User: The target is the CRISPR system Cms protein Csm2 from Ligilactobacillus.

Target sequence: MNEEIETSRVNFNKKGYVKSAENVIRFLKDENFHVVTNRKNGKGDYLTMSAIRNILSETSAIYDTVRSQGVETARIKLSYLKVKLVYQSGRNAAVKRFVKVSNLLGALDEVNEYYEKPEEKDWIILFCRYMEALVAYFKYYGGKD

Starting binder: MESELEQAERSLRYMERQLARYREKRRRSPGEFTPSDASVLRSLPQAIEEVKAIIAELRAAEQ

Folding the sequences together gives this model.
């Protein structure tokens, strides 16, 4: 792919998030879901279903929480998820690339713009659906365990 | 632009404020303390400790 997806241009809204998720995964597929960490031998890290599944389990909990327990409890879980994303990015370069290209931290910042506003619940749900779309496209385009 | 460490530290401060808020609610307003509130108090202390450990790791990596 000759064009990079600008990480600041992720269209995080109700109509655009599925296409954004597909574009992210297609971009990463063009990189073979791989980030070189040792330039001398070309070895590096791969984005795996296991790495993404850890993030998905948190998103599933957040989705259930916002619908059953409320926005305040979900907001706390989102703060924890943000730290988990930073942590996993530091341990796997392919996860770091995934988080950067998908702009997941920027998406979380956008959800936070609705802090204590009536729209906050819908934006938390949108974030969770974006994560689901990323996982679905990762599997569709041949992501590996 | 906020660094990954700065973002984790901001999240920790928020989580710690929430823990203190829920504990105070339990002490001052037990009749208003819901099962959802109790779920937060059961899980949040461990999550905070995990975040502190992650922050310590990120700080060491900057050295």
């Amino acid at each position: 792919m000759n064009e990079e997806i600008e990480t600041s241009r992720v269209n995080f809204n109700k109509k655009g998030y599925v296409k954004s998720a597909e574009n992210v995964i297609r971009f990463l597929k063009d990189e073979n879901f791989h980030v070189v960490t040792n330039r001398k031998n070309g070895k590096g890290d791969y984005l795996t279903m296991s790495a993404i599944r850890n993030i998905l389990s948190e998103t599933s909990a957040i989705y259930d929480t916002v619908r059953s327990q409320g926005v305040e409890t979900a907001r706390i879980k989102l703060s924890y998820l943000k730290v988990k994303l930073v942590y996993q990015s530091g341990r796997n370069a392919a996860v770091k690339r995934f988080v950067k290209v998908s702009n997941l931290l920027g998406a979380l910042d956008e959800v936070n713009e609705y802090y204590e506003k009536p729209e906050e619940k819908d934006w938390i749900i949108l974030f969770c659906r974006y994560m689901e779309a990323l996982v679905a496209y990762f599997k569709y385009y041949g992501g590996k365990d | 632009m906020e660094s990954e460490l700065e973002q984790a530290e901001r999240s920790l401060r928020y989580m710690e404020r929430q823990l203190a808020r829920y504990r105070e609610k339990r002490r001052r307003s037990p009749g208003e303390f819901t099962p959802s509130d109790a779920s937060v108090l059961r899980s949040l202390p461990q999550a905070i400790e995990e975040v502190k450990a992650i922050i310590a790791e990120l700080r060491a990596a900057e050295q």

Model: All structures and binding changes here are a computer model's predictions, not experimental observations.

User: What do S36N and I54S do to the binder?

Model: The candidate is inferior to the start by the score. Binder Ser36 originally rests against target Gln69, and Ile54 against target Val83 and Tyr87. The new contacts are uncertain because the model cannot place the candidate reliably, but a small, polar serine would plausibly cover that hydrophobic pair poorly.

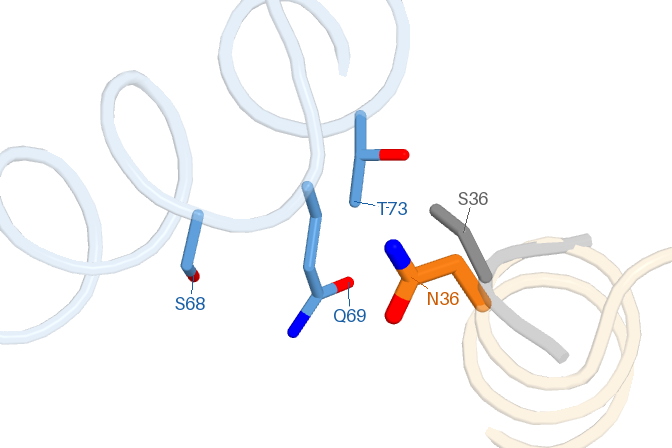
S36N, overlaid on the earlier pose, near target Ser68, Gln69 and Thr73, with the old side chain gray, the new one orange and target residues blue. The close-ups each come from a single predicted structure, whose polar contacts are dashed; the text counts only contacts that most of the models share.

User: What about Y22F, S36G and L44F?

Model: Together they are predicted to be damaging, so the start remains the running best. There, binder Tyr22 and Leu44 lie against target Ile76, and Ser36 meets target Gln69. The changes remove two hydroxyls and add bulk, but with no dependable binding position, the cause stays open.

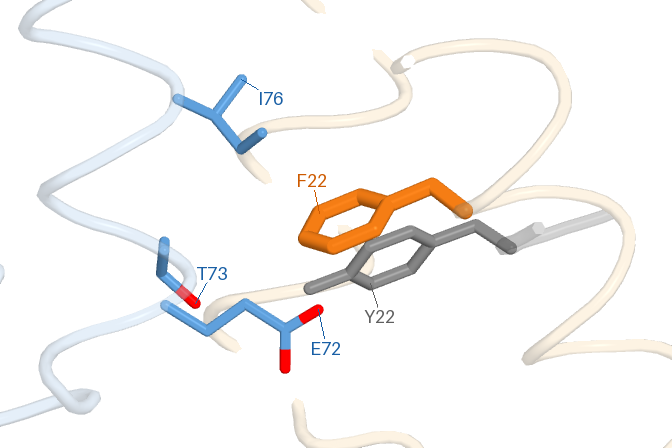
Y22F with target Glu72, Thr73 and Ile76.

User: How do E4A, V40I and A47K fare?

Model: This candidate is far superior by the score and becomes the running best. Binder Ile40 keeps valine's contact with target Thr73 and also reaches Ile76, which binder Tyr22 leaves. Lys47, like the alanine before it, lies against target Tyr80, but offers the ring a longer chain. Ala4 only grazes target Val86, where glutamate packed, and binder Ser11 gains a hydrogen bond to the backbone of target Ser79. Better hydrophobic coverage may explain the gain, though no change is isolated.

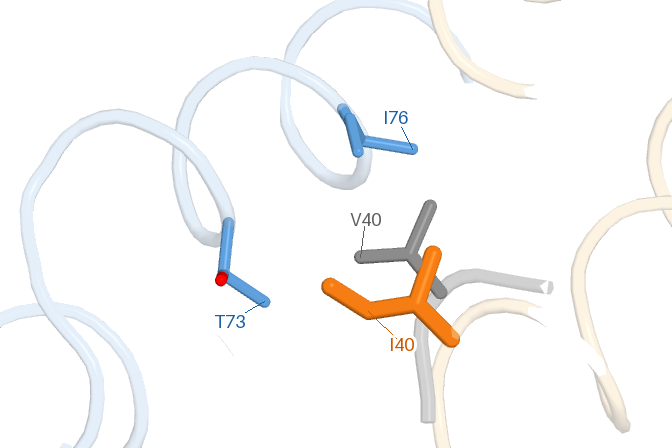
V40I with target Thr73 and Ile76.

User: And Y14K, K47R and E57P on that design?

Model: The prediction is severely damaging, with no trustworthy placement. In the running best, binder Tyr14 covers target Arg75, Ile76 and Ser79, and Lys47 meets target Tyr80. Binder Glu57 packs against and hydrogen-bonds to target Tyr87 while forming a salt bridge with Arg91. Proline cannot make those polar interactions and may distort the second helix.

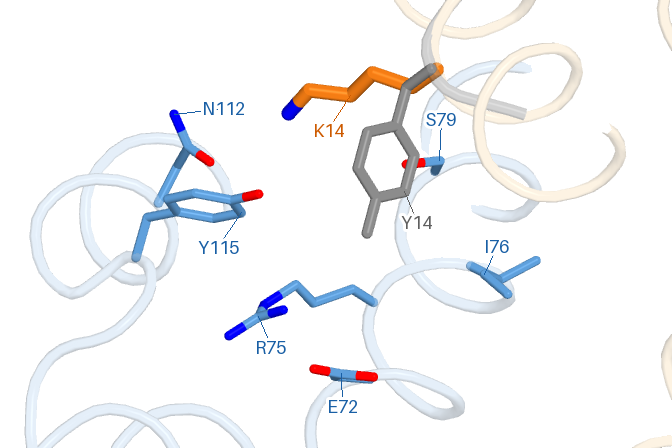
Y14K, overlaid on the earlier pose, with target residues including Arg75, Ile76 and Ser79.

User: What happens with A8L, R21K and I40Q?

Model: By the score, the result is far inferior. Binder Leu8 adds target Val86 to alanine's contact with Val83, and Lys21 preserves arginine's salt bridge to target Glu72. Gln40 keeps target Thr73 but loses Ile76, although binder Tyr22 returns there. A polar amide may be a poor substitute for isoleucine at this spot, or leucine may crowd the interface.

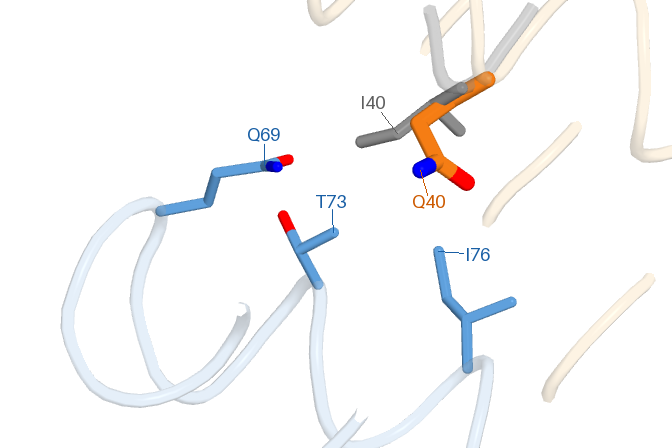
I40Q with target Gln69, Thr73 and Ile76.

User: What about histidines, with I54H and E57H?

Model: The pair is predicted to be damaging. Binder His54 still meets target Val83 and Tyr87, but is more polar than isoleucine. His57 stays against Tyr87 while losing glutamate's hydrogen bond to it and the salt bridge to target Arg91. Binder Ser11 also loses its backbone hydrogen bond. The missing polar interactions are a likely cost.

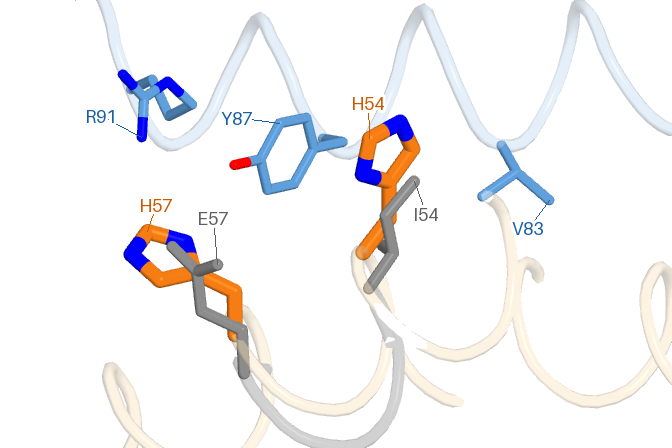
I54H and E57H with target Val83, Tyr87 and Arg91.

User: How do S36Y and V51E compare?

Model: They leave the candidate far inferior by the score, and its docking is uncertain. In the running best, binder Ser36 hydrogen-bonds to target Gln69, and Val51 sits against target Tyr80 and Val83. Tyrosine is much larger than serine, and glutamate would bring a charge onto a hydrophobic surface. Either could be responsible.

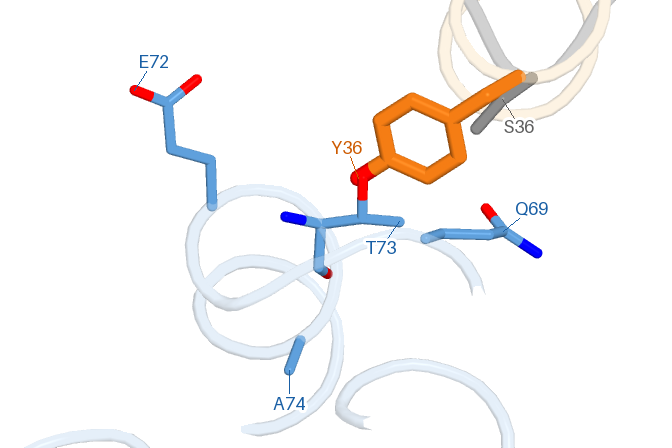
S36Y, overlaid on the earlier pose, with target Gln69, Glu72, Thr73 and Ala74.

User: What comes of A8F, V51W and E57W?

Model: These changes are predicted to be highly damaging, and no reliable complex emerges. Binder Ala8 and Val51 both touch target Val83, so two large rings may compete for little room. Trp57 also removes the acid that paired with target Arg91.

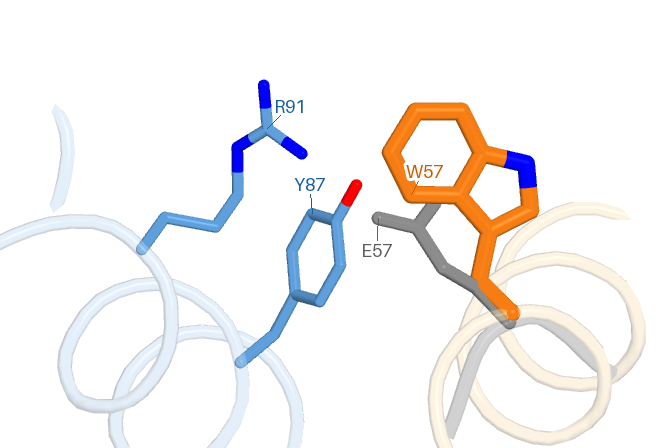
E57W, overlaid on the earlier pose, with target Tyr87 and Arg91.

User: And S11A with K47A?

Model: That combination is far inferior by the score. Binder Ala11 lacks serine's hydrogen bond to the target Ser79 backbone and only brushes Ser79 and Val83. Ala47 has no consistent target contact, whereas lysine lay against Tyr80. Both helices give up an interaction, which probably accounts for the drop.

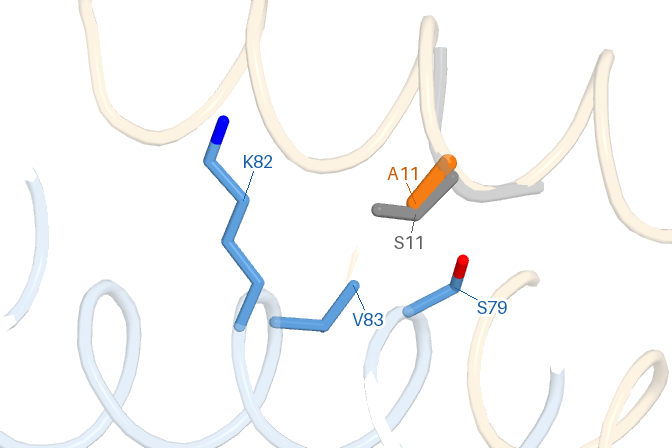
S11A with target Ser79, Lys82 and Val83.

User: What do Q7E, R10W and S36Y do?

Model: Their predicted effect is strongly damaging. Binder Gln7 only skimmed the target, while Glu7 forms a salt bridge with target Lys82 and packs against Val86. Trp10 removes arginine's positive charge near Lys82 but makes just slight contact with target Ser79. Tyr36 touches target Gln69 without serine's hydrogen bond, while binder Tyr22 gains one to target Thr73. Much of this looks favorable, so the contacts do not explain the size of the loss.

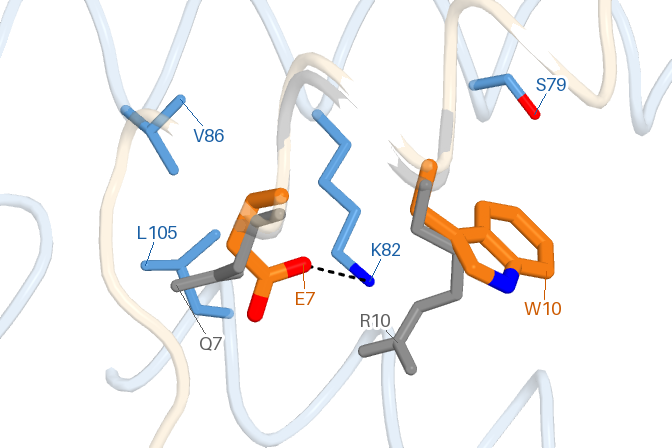
Q7E and R10W with target Ser79, Lys82, Val86 and Leu105.

User: How about Y14K, P45E and E57D?

Model: The score puts this candidate as far inferior. Binder Lys14 gives up tyrosine's packing on target Arg75 and Ile76, merely brushing Ser79 and Asn112. Asp57 keeps its contacts with target Tyr87 but lacks the Arg91 salt bridge here, and binder Met15 shifts from target Tyr80 to Ser79. Neither Pro45 nor Glu45 steadily touches the target. Lost hydrophobic coverage is one plausible cause.

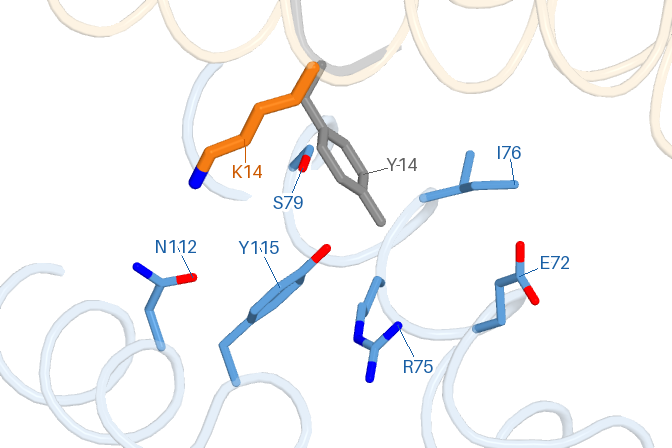
Y14K with target residues including Arg75, Ile76, Ser79 and Asn112.

User: What is the result of A4F and K47H?

Model: The two are predicted to be very damaging, leaving the binder's position unresolved. In the running best, binder Ala4 grazes target Val86 and Lys47 lies along target Tyr80. Phenylalanine may be too bulky, and histidine lacks lysine's flexible reach, but their effects cannot be separated.

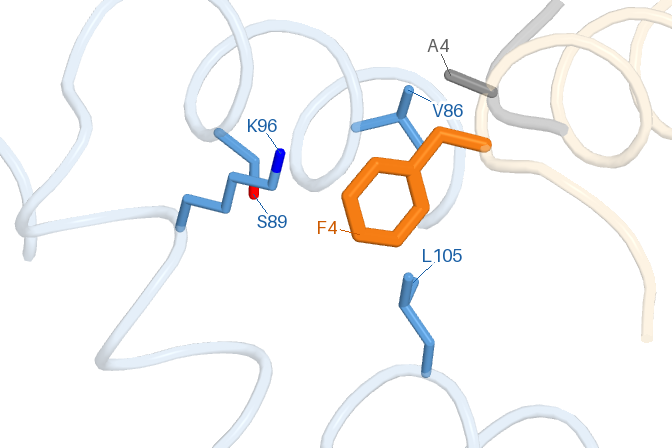
A4F with target Val86, Ser89, Lys96 and Leu105.

User: And I40R with K47A?

Model: This is far inferior by the score. Binder Arg40 keeps isoleucine's contact with target Ile76, hydrogen-bonds to Thr73 and gains a salt bridge to Glu72. However, Ala47 again loses target Tyr80, and binder Gln18 leaves Ile76. The new polar interactions apparently do not make up for the lost packing.

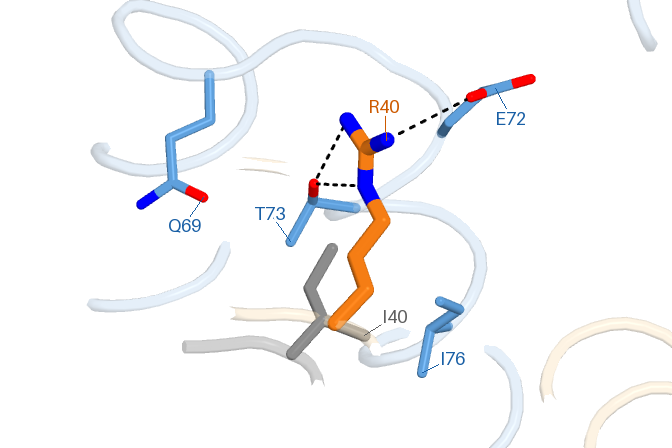
I40R with target Gln69, Glu72, Thr73 and Ile76.

User: What about S11T and I54V?

Model: The model predicts that they are severely damaging. Binder Thr11 packs against target Ser79 and Val83 but loses serine's hydrogen bond to the Ser79 backbone. Val54 meets target Val83 and Tyr87 just as isoleucine did, with one carbon fewer. The contacts change little for so large a drop, which may mean these sites need a precise fit.

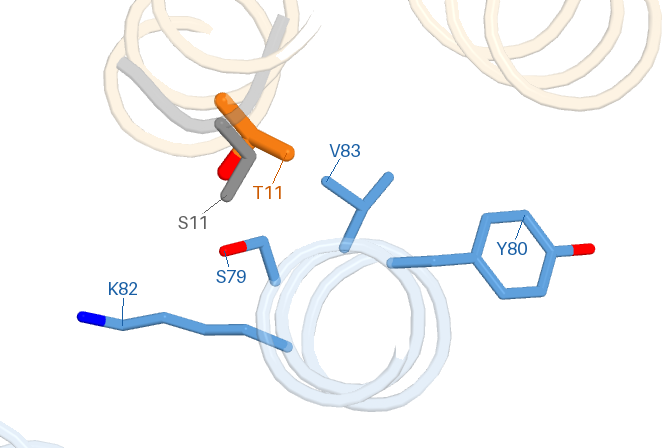
S11T with target Ser79, Tyr80, Lys82 and Val83.

User: How do A4P and Q7L fare?

Model: They are predicted to be advantageous, and both enter the running best. Binder Pro4 packs against target Val86, which alanine only grazed. Leu7 replaces glutamine's glancing contacts with packing on target Lys82, Val83 and Val86. Nonpolar side chains seem to suit these valines, and proline is usually easier to accommodate near a helix's start than in its middle.

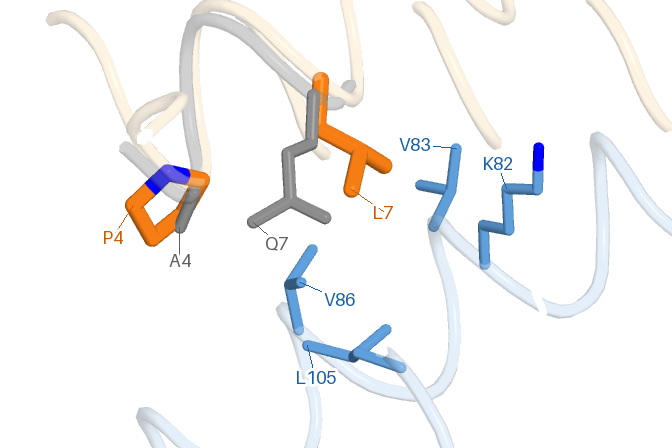
Q7L and A4P with target Lys82, Val83, Val86 and Leu105.

User: What do Y14M, S43A and E57D do on that design?

Model: The candidate is superior by the score, so all three are carried forward. Binder Met14 gives up tyrosine's contact with target Arg75 but, unlike the earlier lysine, keeps packing on Ile76 and Ser79. Asp57 retains glutamate's interactions with target Tyr87 and, this time, Arg91. Position 43 makes no lasting target contact before or after, though alanine may stabilize the helix.

Elsewhere, binder Tyr22 gains a hydrogen bond to target Gln69, and binder Ser11 now bonds to the side chain of target Ser79 instead of its backbone. Binder Arg10 no longer sits near the like charge of target Lys82, and binder Arg21 loses its salt bridge to target Glu72. No single change can take the credit.

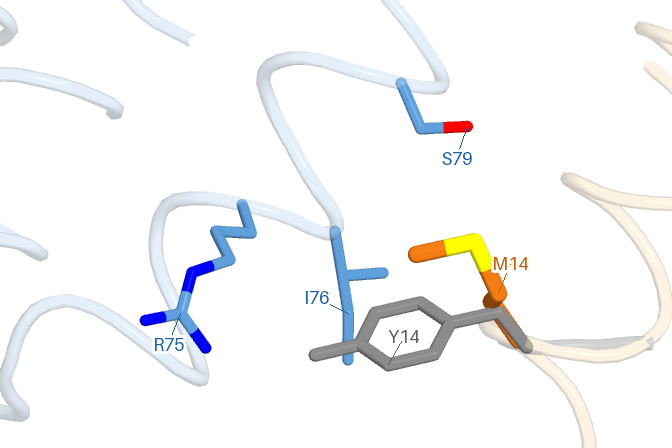
Y14M, with the old binder overlaid on the new pose, beside target Arg75, Ile76 and Ser79.

User: Which design is best overall?

Model: The one just described is far superior to the start by the score, and its interface is modelled with confidence. It carries E4P, Q7L, Y14M, V40I, S43A, A47K and E57D.

Final binder: MESPLELAERSLRMMERQLARYREKRRRSPGEFTPSDASILRALPQKIEEVKAIIADLRAAEQ

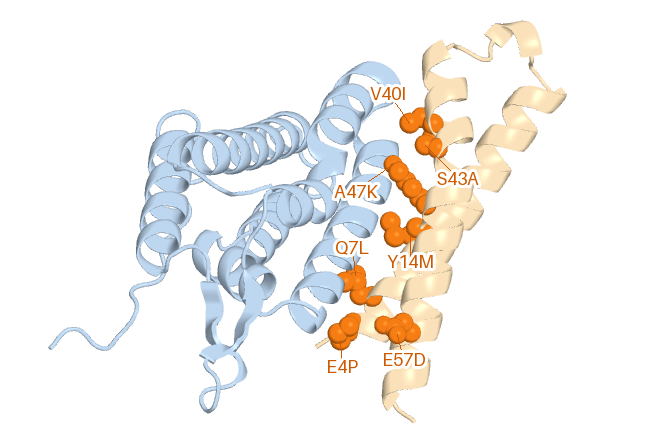
The final complex, with the target pale blue, the binder pale orange and side chains that differ from the start as orange spheres.

User: What does this target want from a binder?

Model: The predictions favor moderately sized nonpolar side chains along its helical surface. Binder Pro4, Leu7 and Ala8 cover the patch around target Val83 and Val86, Met14 meets target Ile76, and Ile40 meets target Thr73. Binder Met15, Val51 and the long chain of Lys47 lie against target Tyr80, while Ile54 spans target Val83 and Tyr87.

They also favor well-placed polar groups: serine at binder position 11 for target Ser79, Tyr22 and Ser36 for target Gln69, Glu50 for target Tyr80 and Lys84, and an acid at 57 for target Tyr87 and Arg91.

The predictions disfavor candidates with large rings at binder positions 4, 8, 36 or 51, lysine at 14, polar residues at 40 or 51, or replacements for Ser11, Lys47 or Ile54. Since every candidate combines changes, these are patterns rather than isolated effects.